Fitting a nanobody to a Pyrococcus furiosus protein

The surface covered by this nanobody centred on a loop bearing a glutamate, flanked by a strand phenylalanine, a loop arginine and basic side chains from a helix. It belonged to a glycosyltransferase subfamily 4-like N-terminal domain-containing protein from Pyrococcus furiosus. All structures were modelled, and every binding outcome was predicted from them rather than measured.

Target sequence: MDLAILSSYGLNSDGGGVKVYTQNLVKALQKRGIRLFLLIRKGEPTEVEEKLSKNQVFYVIKATRRLNKLKPKFVLSQGGWFTVIPTMIYKMLHPKAKIIHLYHTHCDPPKSVKQKIARNPSSHHL

Starting nanobody: QVQLQESGGGLVQAGGSLRLSCAASGNTSSRDAYGWYRQAPGKEREFVAAILGDGYARYADSVKGRFTISRDNAKNTVYLQMNSLKPEDTAVYYCASGAGEYWGQGTQVTVSS

Here is the predicted structure of the unmutated complex.
């Protein structure tokens, strides 16, 4: 497993701009041979998507367990605290994993250099 | 770039068993995920089961305990063992990969009372 994506929405949900971004990212990565899996809160399951729970607390518990089974090289957290917490727990247990935090508020990335401070584990605005 | 061909469908009485096969060819990998879906007449296509490259399997609640998904990487083939079949399992069954990019043509499963 190369990449796990933690998100509220999957590829076929009504996530608006997050849906379109996620669809385009997944298509591009799959064309490059990247093996990925989505752990979602809402939407229908597919062969690359598992719905864990609509409840954010249960999502944290299930996503933490699922990440430890999948053992991805990269984790992309896409959403609020319920995607960040499992990602950080996984990073503590698997220090070689690479972590990306994606924060969708407006399509503008922040000008802040917070990335220097949050290098490992990485936490940054996009 | 990936072709999927389902087989093993047919007519079976309720309580019976069938084994579906999905042969994958083209640009495939042992790390690819595969899924089974079904569509009954007048209904939307629904998720049945999926298997990851590492062998982790997932099932719809309606089929848990009755259906088993498996894979043979040497043959590039995915299987769906369907036991304790019910009339409501009657549908066209589809194999899929590539996050919905590749689909087979489907195989009919009919479960009679």
């Amino acid at each position: 497993m190369d990449l796990a994506i933690l998100s509220s929405y999957g590829l076929n949900s009504d996530g608006g701009g997050v849906k379109v971004y996620t669809q385009n990212l997944v298509k591009a990565l799959q064309k490059r041979g990247i093996r990925l899996f989505l752990l979602i809160r809402k939407g229908e399951p597919t062969e690359v998507e598992e719905k864990l729970s609509k409840n954010q607390v249960f999502y944290v518990i299930k996503a933490t367990r699922r990440l430890n089974k999948l053992k991805p090289k990269f984790v992309l957290s896409q959403g609020g605290w319920f995607t960040v917490i499992p990602t950080m727990i996984y990073k503590m247990l698997h220090p070689k994993a690479k972590i990306i935090h994606l924060y969708h508020t407006h399509c503008d990335p922040p000008k802040s250099v917070k990335q220097k401070i949050a290098r490992n584990p990485s936490s940054h605005h996009l | 770039q990936v072709q999927l061909q389902e087989s093993g469908g047919g007519l079976v009485q309720a309580g019976g068993s069938l084994r579906l096969s999905c042969a994958a060819s083209g640009n495939t990998s042992s790390r690819d995920a595969y899924g089974w879906y079904r569509q009954a007449p007048g209904k939307e296509r629904e998720f049945v089961a999926a298997i990851l490259g590492d062998g982790y399997a997932r099932y719809a609640d309606s089929v848990k305990g009755r259906f088993t998904i498996s894979r043979d990487n040497a043959k590039n083939t995915v299987y769906l063992q369907m036991n304790s079949l019910k009339p409501e399992d009657t549908a066209v069954y589809y194999c899929a990969s590539g996050a919905g990019e590749y689909w087979g043509q489907g195989t009919q499963v009919t479960v009679s009372s």

Residues were numbered sequentially along each chain, without an antibody scheme. At the start, binder A33, Y37, A50, A99 and G100 surrounded target E47, while binder L52 and R58 lay against target F37. Each design was made from the best sequence so far, called the parent sequence, and only improvements were carried forward.

With L52F, predicted engagement of the target waned. The CDR2 leucine had rested against target F37, whereas the variant could not be placed with confidence. Two phenylalanines can pack well together, but the larger, stiffer side chain may have lacked room here.

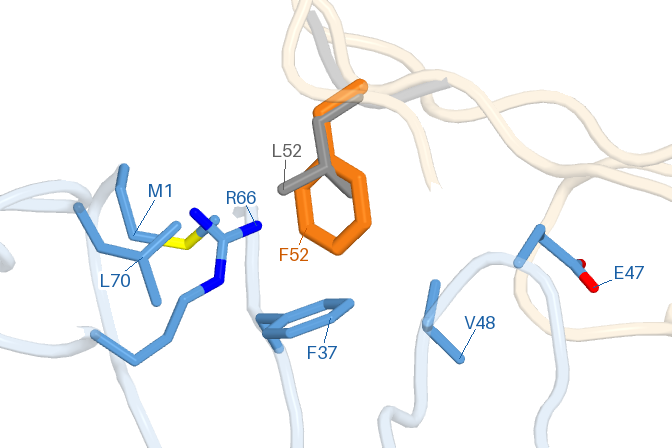
L52F overlaid on the parent pose near target F37, V48 and L70, with the old side chain gray, the new one orange and target residues blue. Each close-up shows one of several predicted models, with close polar atoms joined by dashes; the text counts only contacts that most of the models share.

A57G proved neutral for predicted binding and was not retained. Neither alanine nor glycine at this CDR2 position made lasting contact with the target, so the methyl group apparently contributed little.

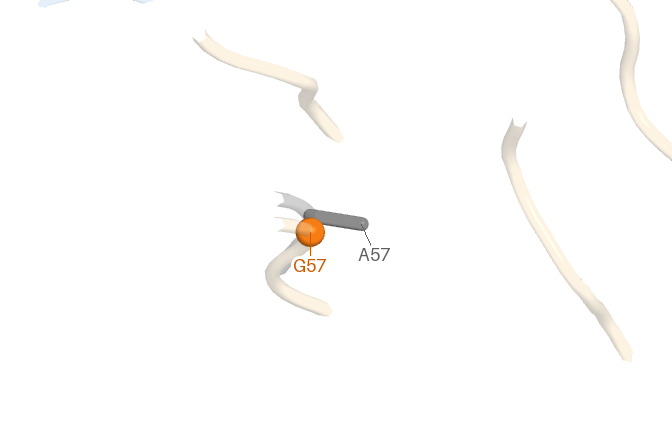
A57G, with no target residue near enough to be drawn.

The binder was next changed by R31E, with no net effect on computed binding. In CDR1, arginine had formed a salt bridge with target D2 and leaned on target R35. Glutamate paired with R35 instead, while binder D32 lost its own bridge to that arginine. The exchanges seemed to cancel, and the parent sequence stood.

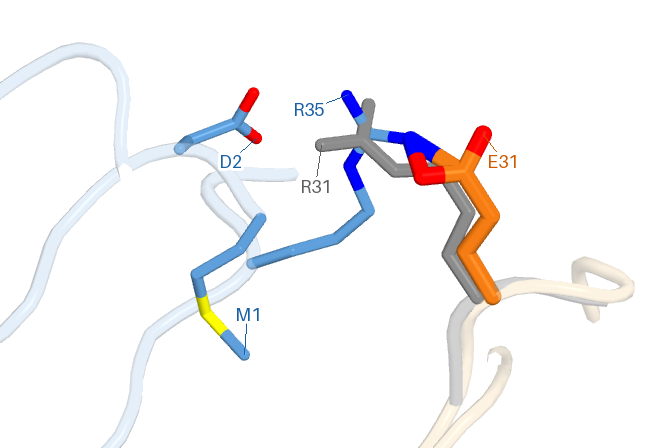
R31E beside target M1, D2 and R35.

Predicted affinity for the R31W variant went down sharply. Tryptophan could not reproduce the salt bridge to target D2, and no reliable pose emerged. Since glutamate had given up the same bridge without penalty, the bulky indole was the likelier difficulty.

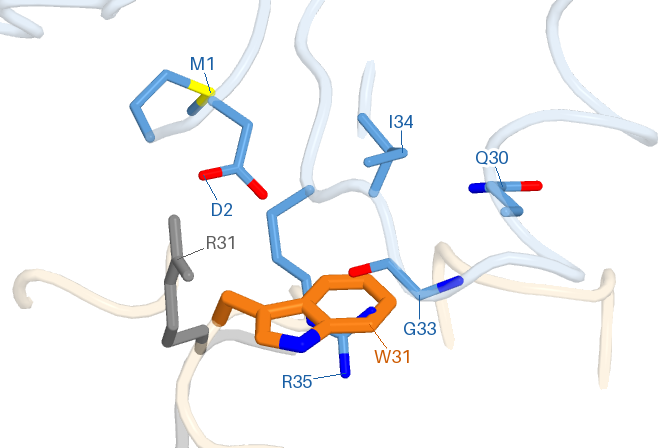
R31W overlaid on the parent pose near target D2, G33 and R35.

Compared with the parent sequence, G53Y was predicted to bind better. The CDR2 glycine had made no persistent contact, but tyrosine packed against target M1 and R35 and hydrogen-bonded to the M1 backbone. Covering this surface apparently outweighed losing the binder D32 bridge to target R35 and the packing of binder Y56 on target R66. G53Y was carried forward.

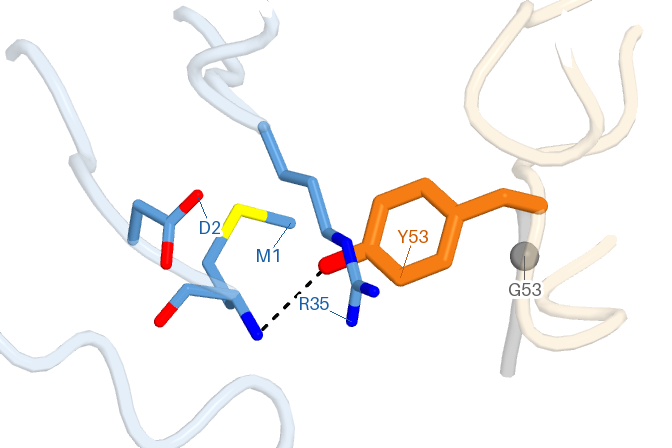
G53Y beside target M1, D2 and R35.

The design combining L52I and R58K was expected to bind far less tightly than the parent sequence. Both original CDR2 residues had touched target F37, and the arginine had also packed against target E50 and hydrogen-bonded to the backbone of target T46, E47 and E49. The variant had no dependable pose. Lysine cannot match arginine's spread of hydrogen-bond donors, and isoleucine branches earlier than leucine, but their effects could not be separated.

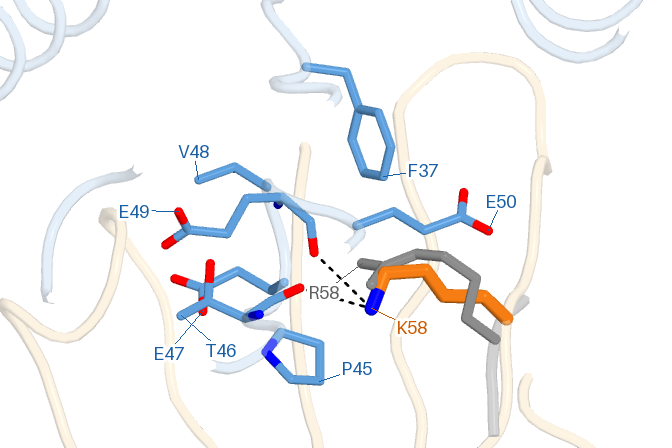
R58K near target F37, T46, E47, E49 and E50.

Modelled engagement by the G100R variant intensified. This CDR3 position kept its backbone hydrogen bond to target E47, while the new side chain lay against target T46 and hydrogen-bonded to the backbone of target P45. Arginine's reach appeared to extend the hold on the loop, and G100R joined the parent sequence.

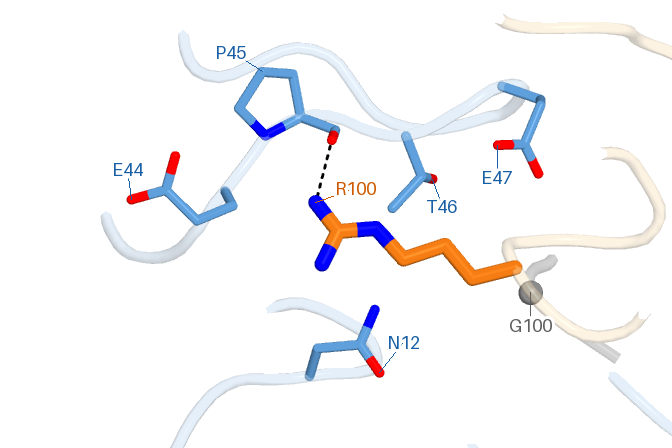
G100R beside target P45, T46 and E47.

L52N amounted to a large loss for predicted binding. Asparagine still touched target F37, but a polar amide was probably a poor substitute for leucine against that ring. Binder F47 and R58 also lost contacts with target T46, and binder Y56 with target K69. New hydrogen bonds from CDR3 to target E47 and N12 did not compensate.

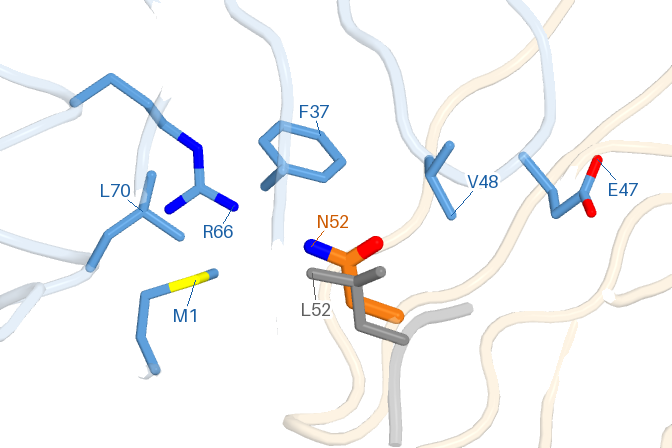
L52N near target F37, V48 and L70.

The mutation A33V was introduced, and computed binding was impaired. Valine in CDR1 preserved alanine's packing on target E47 and reached target V48, and binder R100 gained a hydrogen bond to target N12. However, binder Y56 left target F37, suggesting that the added bulk had displaced useful packing elsewhere.

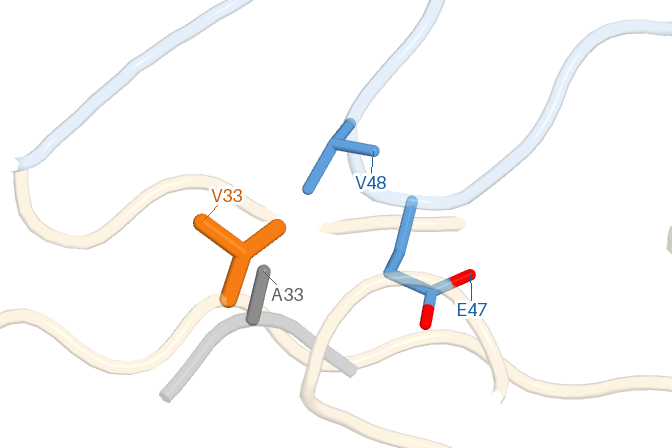
A33V beside target E47 and V48.

For G98Y, predicted affinity fell steeply. The CDR3 glycine had only grazed target E47, whereas tyrosine bonded to it through the binder backbone and packed against target Q30. Meanwhile, binder Y37 traded its hydrogen bond to the E47 side chain for one to the backbone, and binder A33 and F47 lost their packing on target E47 and P45, respectively. Accommodating the ring seemed to disturb the fit around the loop.

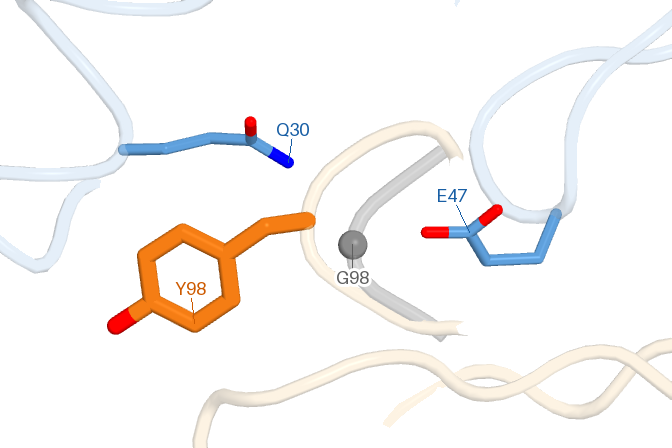
G98Y beside target Q30 and E47.

Against the parent sequence, A96G bound worse in the model. Both residues merely brushed target E47, so direct contact did not explain the result. Binder Y37 and G98 gained hydrogen bonds to that glutamate, but binder R100 lost its own, and binder F47 and R58 let go of target T46. Glycine may have loosened the base of CDR3.

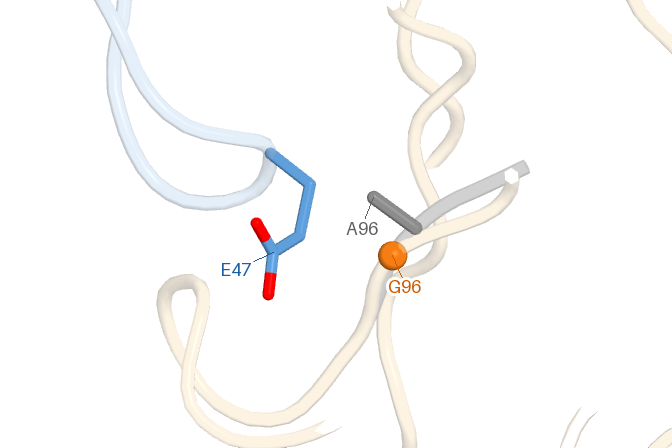
A96G near target E47.

The variant carrying R31Q and G35H was predicted to hold the target much less tightly than the parent sequence. Binder R31 had by now been hydrogen-bonding to the backbone of target G33 and lying against target R35, while binder G35 had scarcely reached target E47. No convincing pose was found. Histidine might have crowded the glutamate, although neither CDR1 mutation was tested alone.

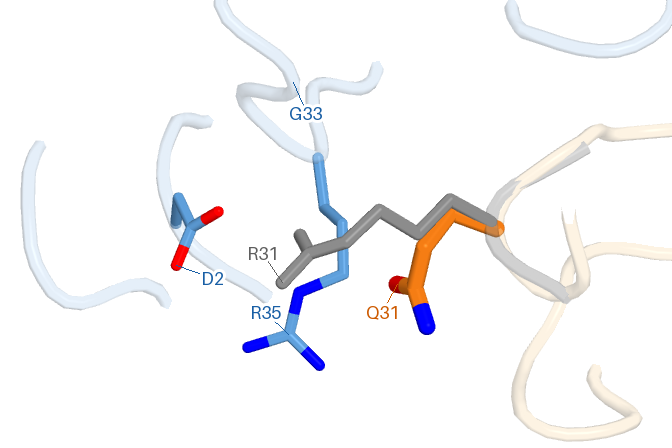
R31Q overlaid on the parent pose near target D2, G33 and R35.

With G35Y, computed engagement waned greatly. A large ring replaced the glycine that had skimmed target E47, and again the complex could not be modelled confidently. The absence of a side chain may have been what left room for the target loop.

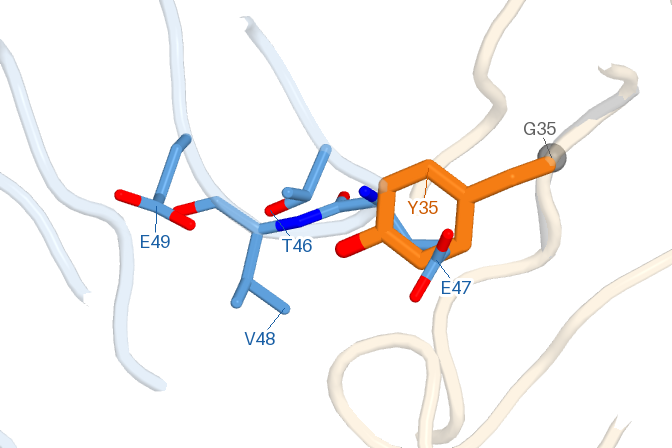
G35Y overlaid on the parent pose near target T46, E47, V48 and E49.

Together, L52H and Y53E represented a heavy loss for predicted binding. Histidine kept contact with target F37 and added target M1, while glutamate exchanged tyrosine's packing on target R35 for a hydrogen bond to the M1 backbone. Binder D32 regained its bridge to R35, but binder Y56 lost target F37, R66 and K69. The more polar pair probably unsettled CDR2 packing, though the share of each remained unknown.

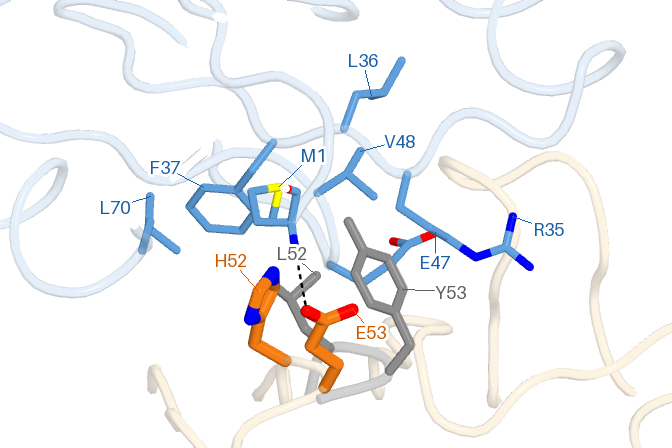
L52H and Y53E near target M1, R35 and F37.

The binder was changed by R31S and E101R, and an enhancement of predicted binding followed. Serine made no stable contact, giving up the hydrogen bond to target G33 and the packing on target R35, but also removing a positive charge from beside that arginine. In CDR3, the new arginine packed against target K27, where glutamate had lacked a steady partner; such like-charged residues can meet through their hydrocarbon stems. Either mutation could have supplied the gain, and both were kept.

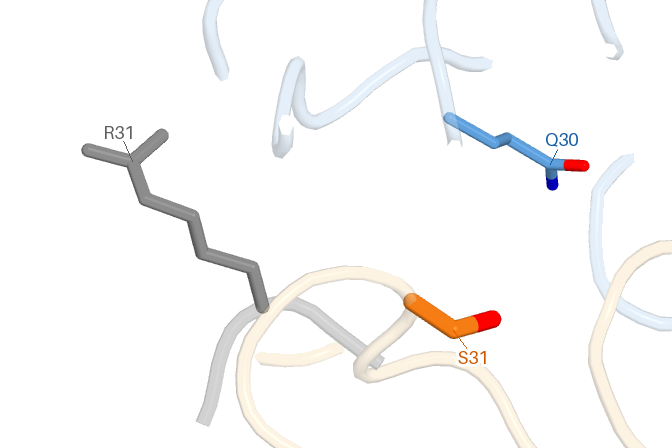
R31S near target Q30, with the earlier binder overlaid on the new pose.

Predicted affinity for the Y56L variant went down. In the parent sequence, this CDR2 tyrosine packed against target F37, K69 and L70 and hydrogen-bonded to target E50 and R66. Leucine made only glancing contact with R66 and L70, presumably because it lacked both the ring's reach and the hydroxyl group.

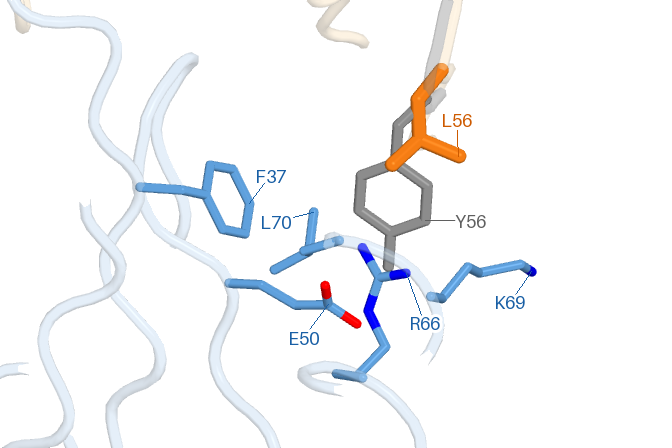
Y56L among target F37, E50, R66, K69 and L70.

Relative to the parent sequence, A99P was computed to bind worse. Proline packed against target Q30 and V48 but, having no amide hydrogen, could not act as a backbone donor. Alanine's backbone hydrogen bond to target E47 disappeared, as did that of binder R100, and binder Y56 lost target L70. The new CDR3 packing was apparently worth less than these contacts.

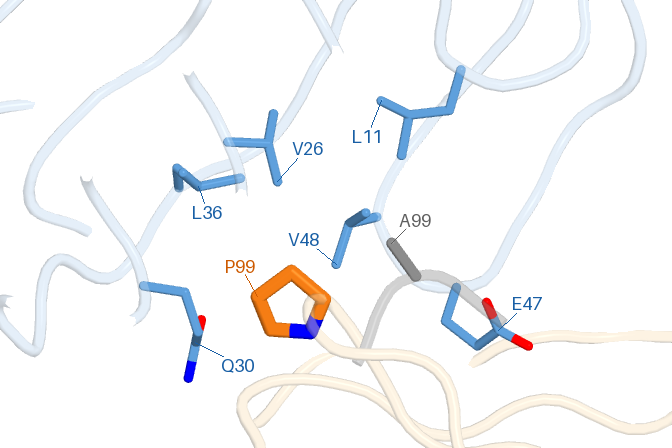
A99P near target Q30, E47 and V48.

The Y56K design was expected to bind far less tightly than the parent sequence. Tyrosine had linked target F37 and E50 with the nearby helix, whereas lysine yielded no trustworthy pose. Besides removing the ring, it would have brought positive charge near target R66 and K69, which may explain why it fared worse than leucine.

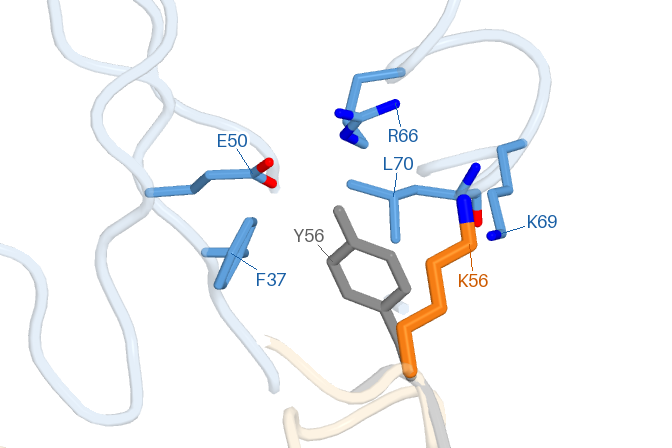
Y56K overlaid on the parent pose near target F37, E50, R66 and K69.

The best design carried R31S, G53Y, G100R and E101R. It was predicted to bind far better than the starting nanobody, with moderate confidence in the modelled interface.

Final nanobody: QVQLQESGGGLVQAGGSLRLSCAASGNTSSSDAYGWYRQAPGKEREFVAAILYDGYARYADSVKGRFTISRDNAKNTVYLQMNSLKPEDTAVYYCASGARRYWGQGTQVTVSS

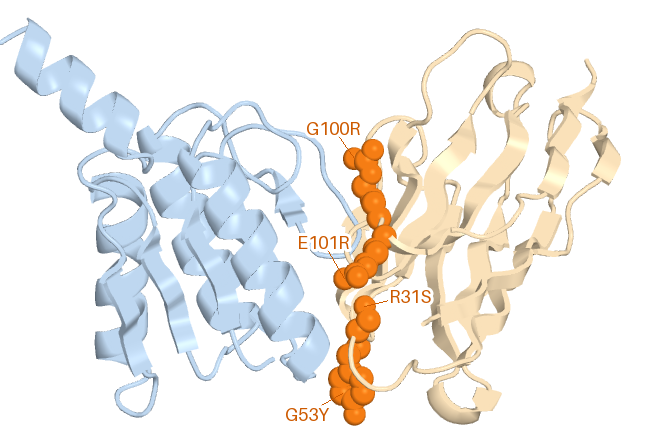
The final complex, with the target pale blue, the binder pale orange and side chains differing from the start as orange spheres.

The predictions favored a binder that enclosed target E47 with small residues at binder positions 33, 35 and 98, a hydrogen bond from Y37, and backbone donors at 99 and 100, with alanine retained at 96. Binder F47, R58 and R100 held the adjoining loop, the arginines offering long side chains able to reach its backbone. Target F37 was best served by leucine at binder position 52, target R35 by binder Y53 and D32, and the target surface spanning E50, R66, K69 and L70 by the ring and hydroxyl of binder Y56. Binder S31 and R101 were supported only as a pair. On the binder, the predictions argued against large rings at 31, 35 or 98, polar or aromatic replacements at 52, leucine or lysine at 56, and proline at 99.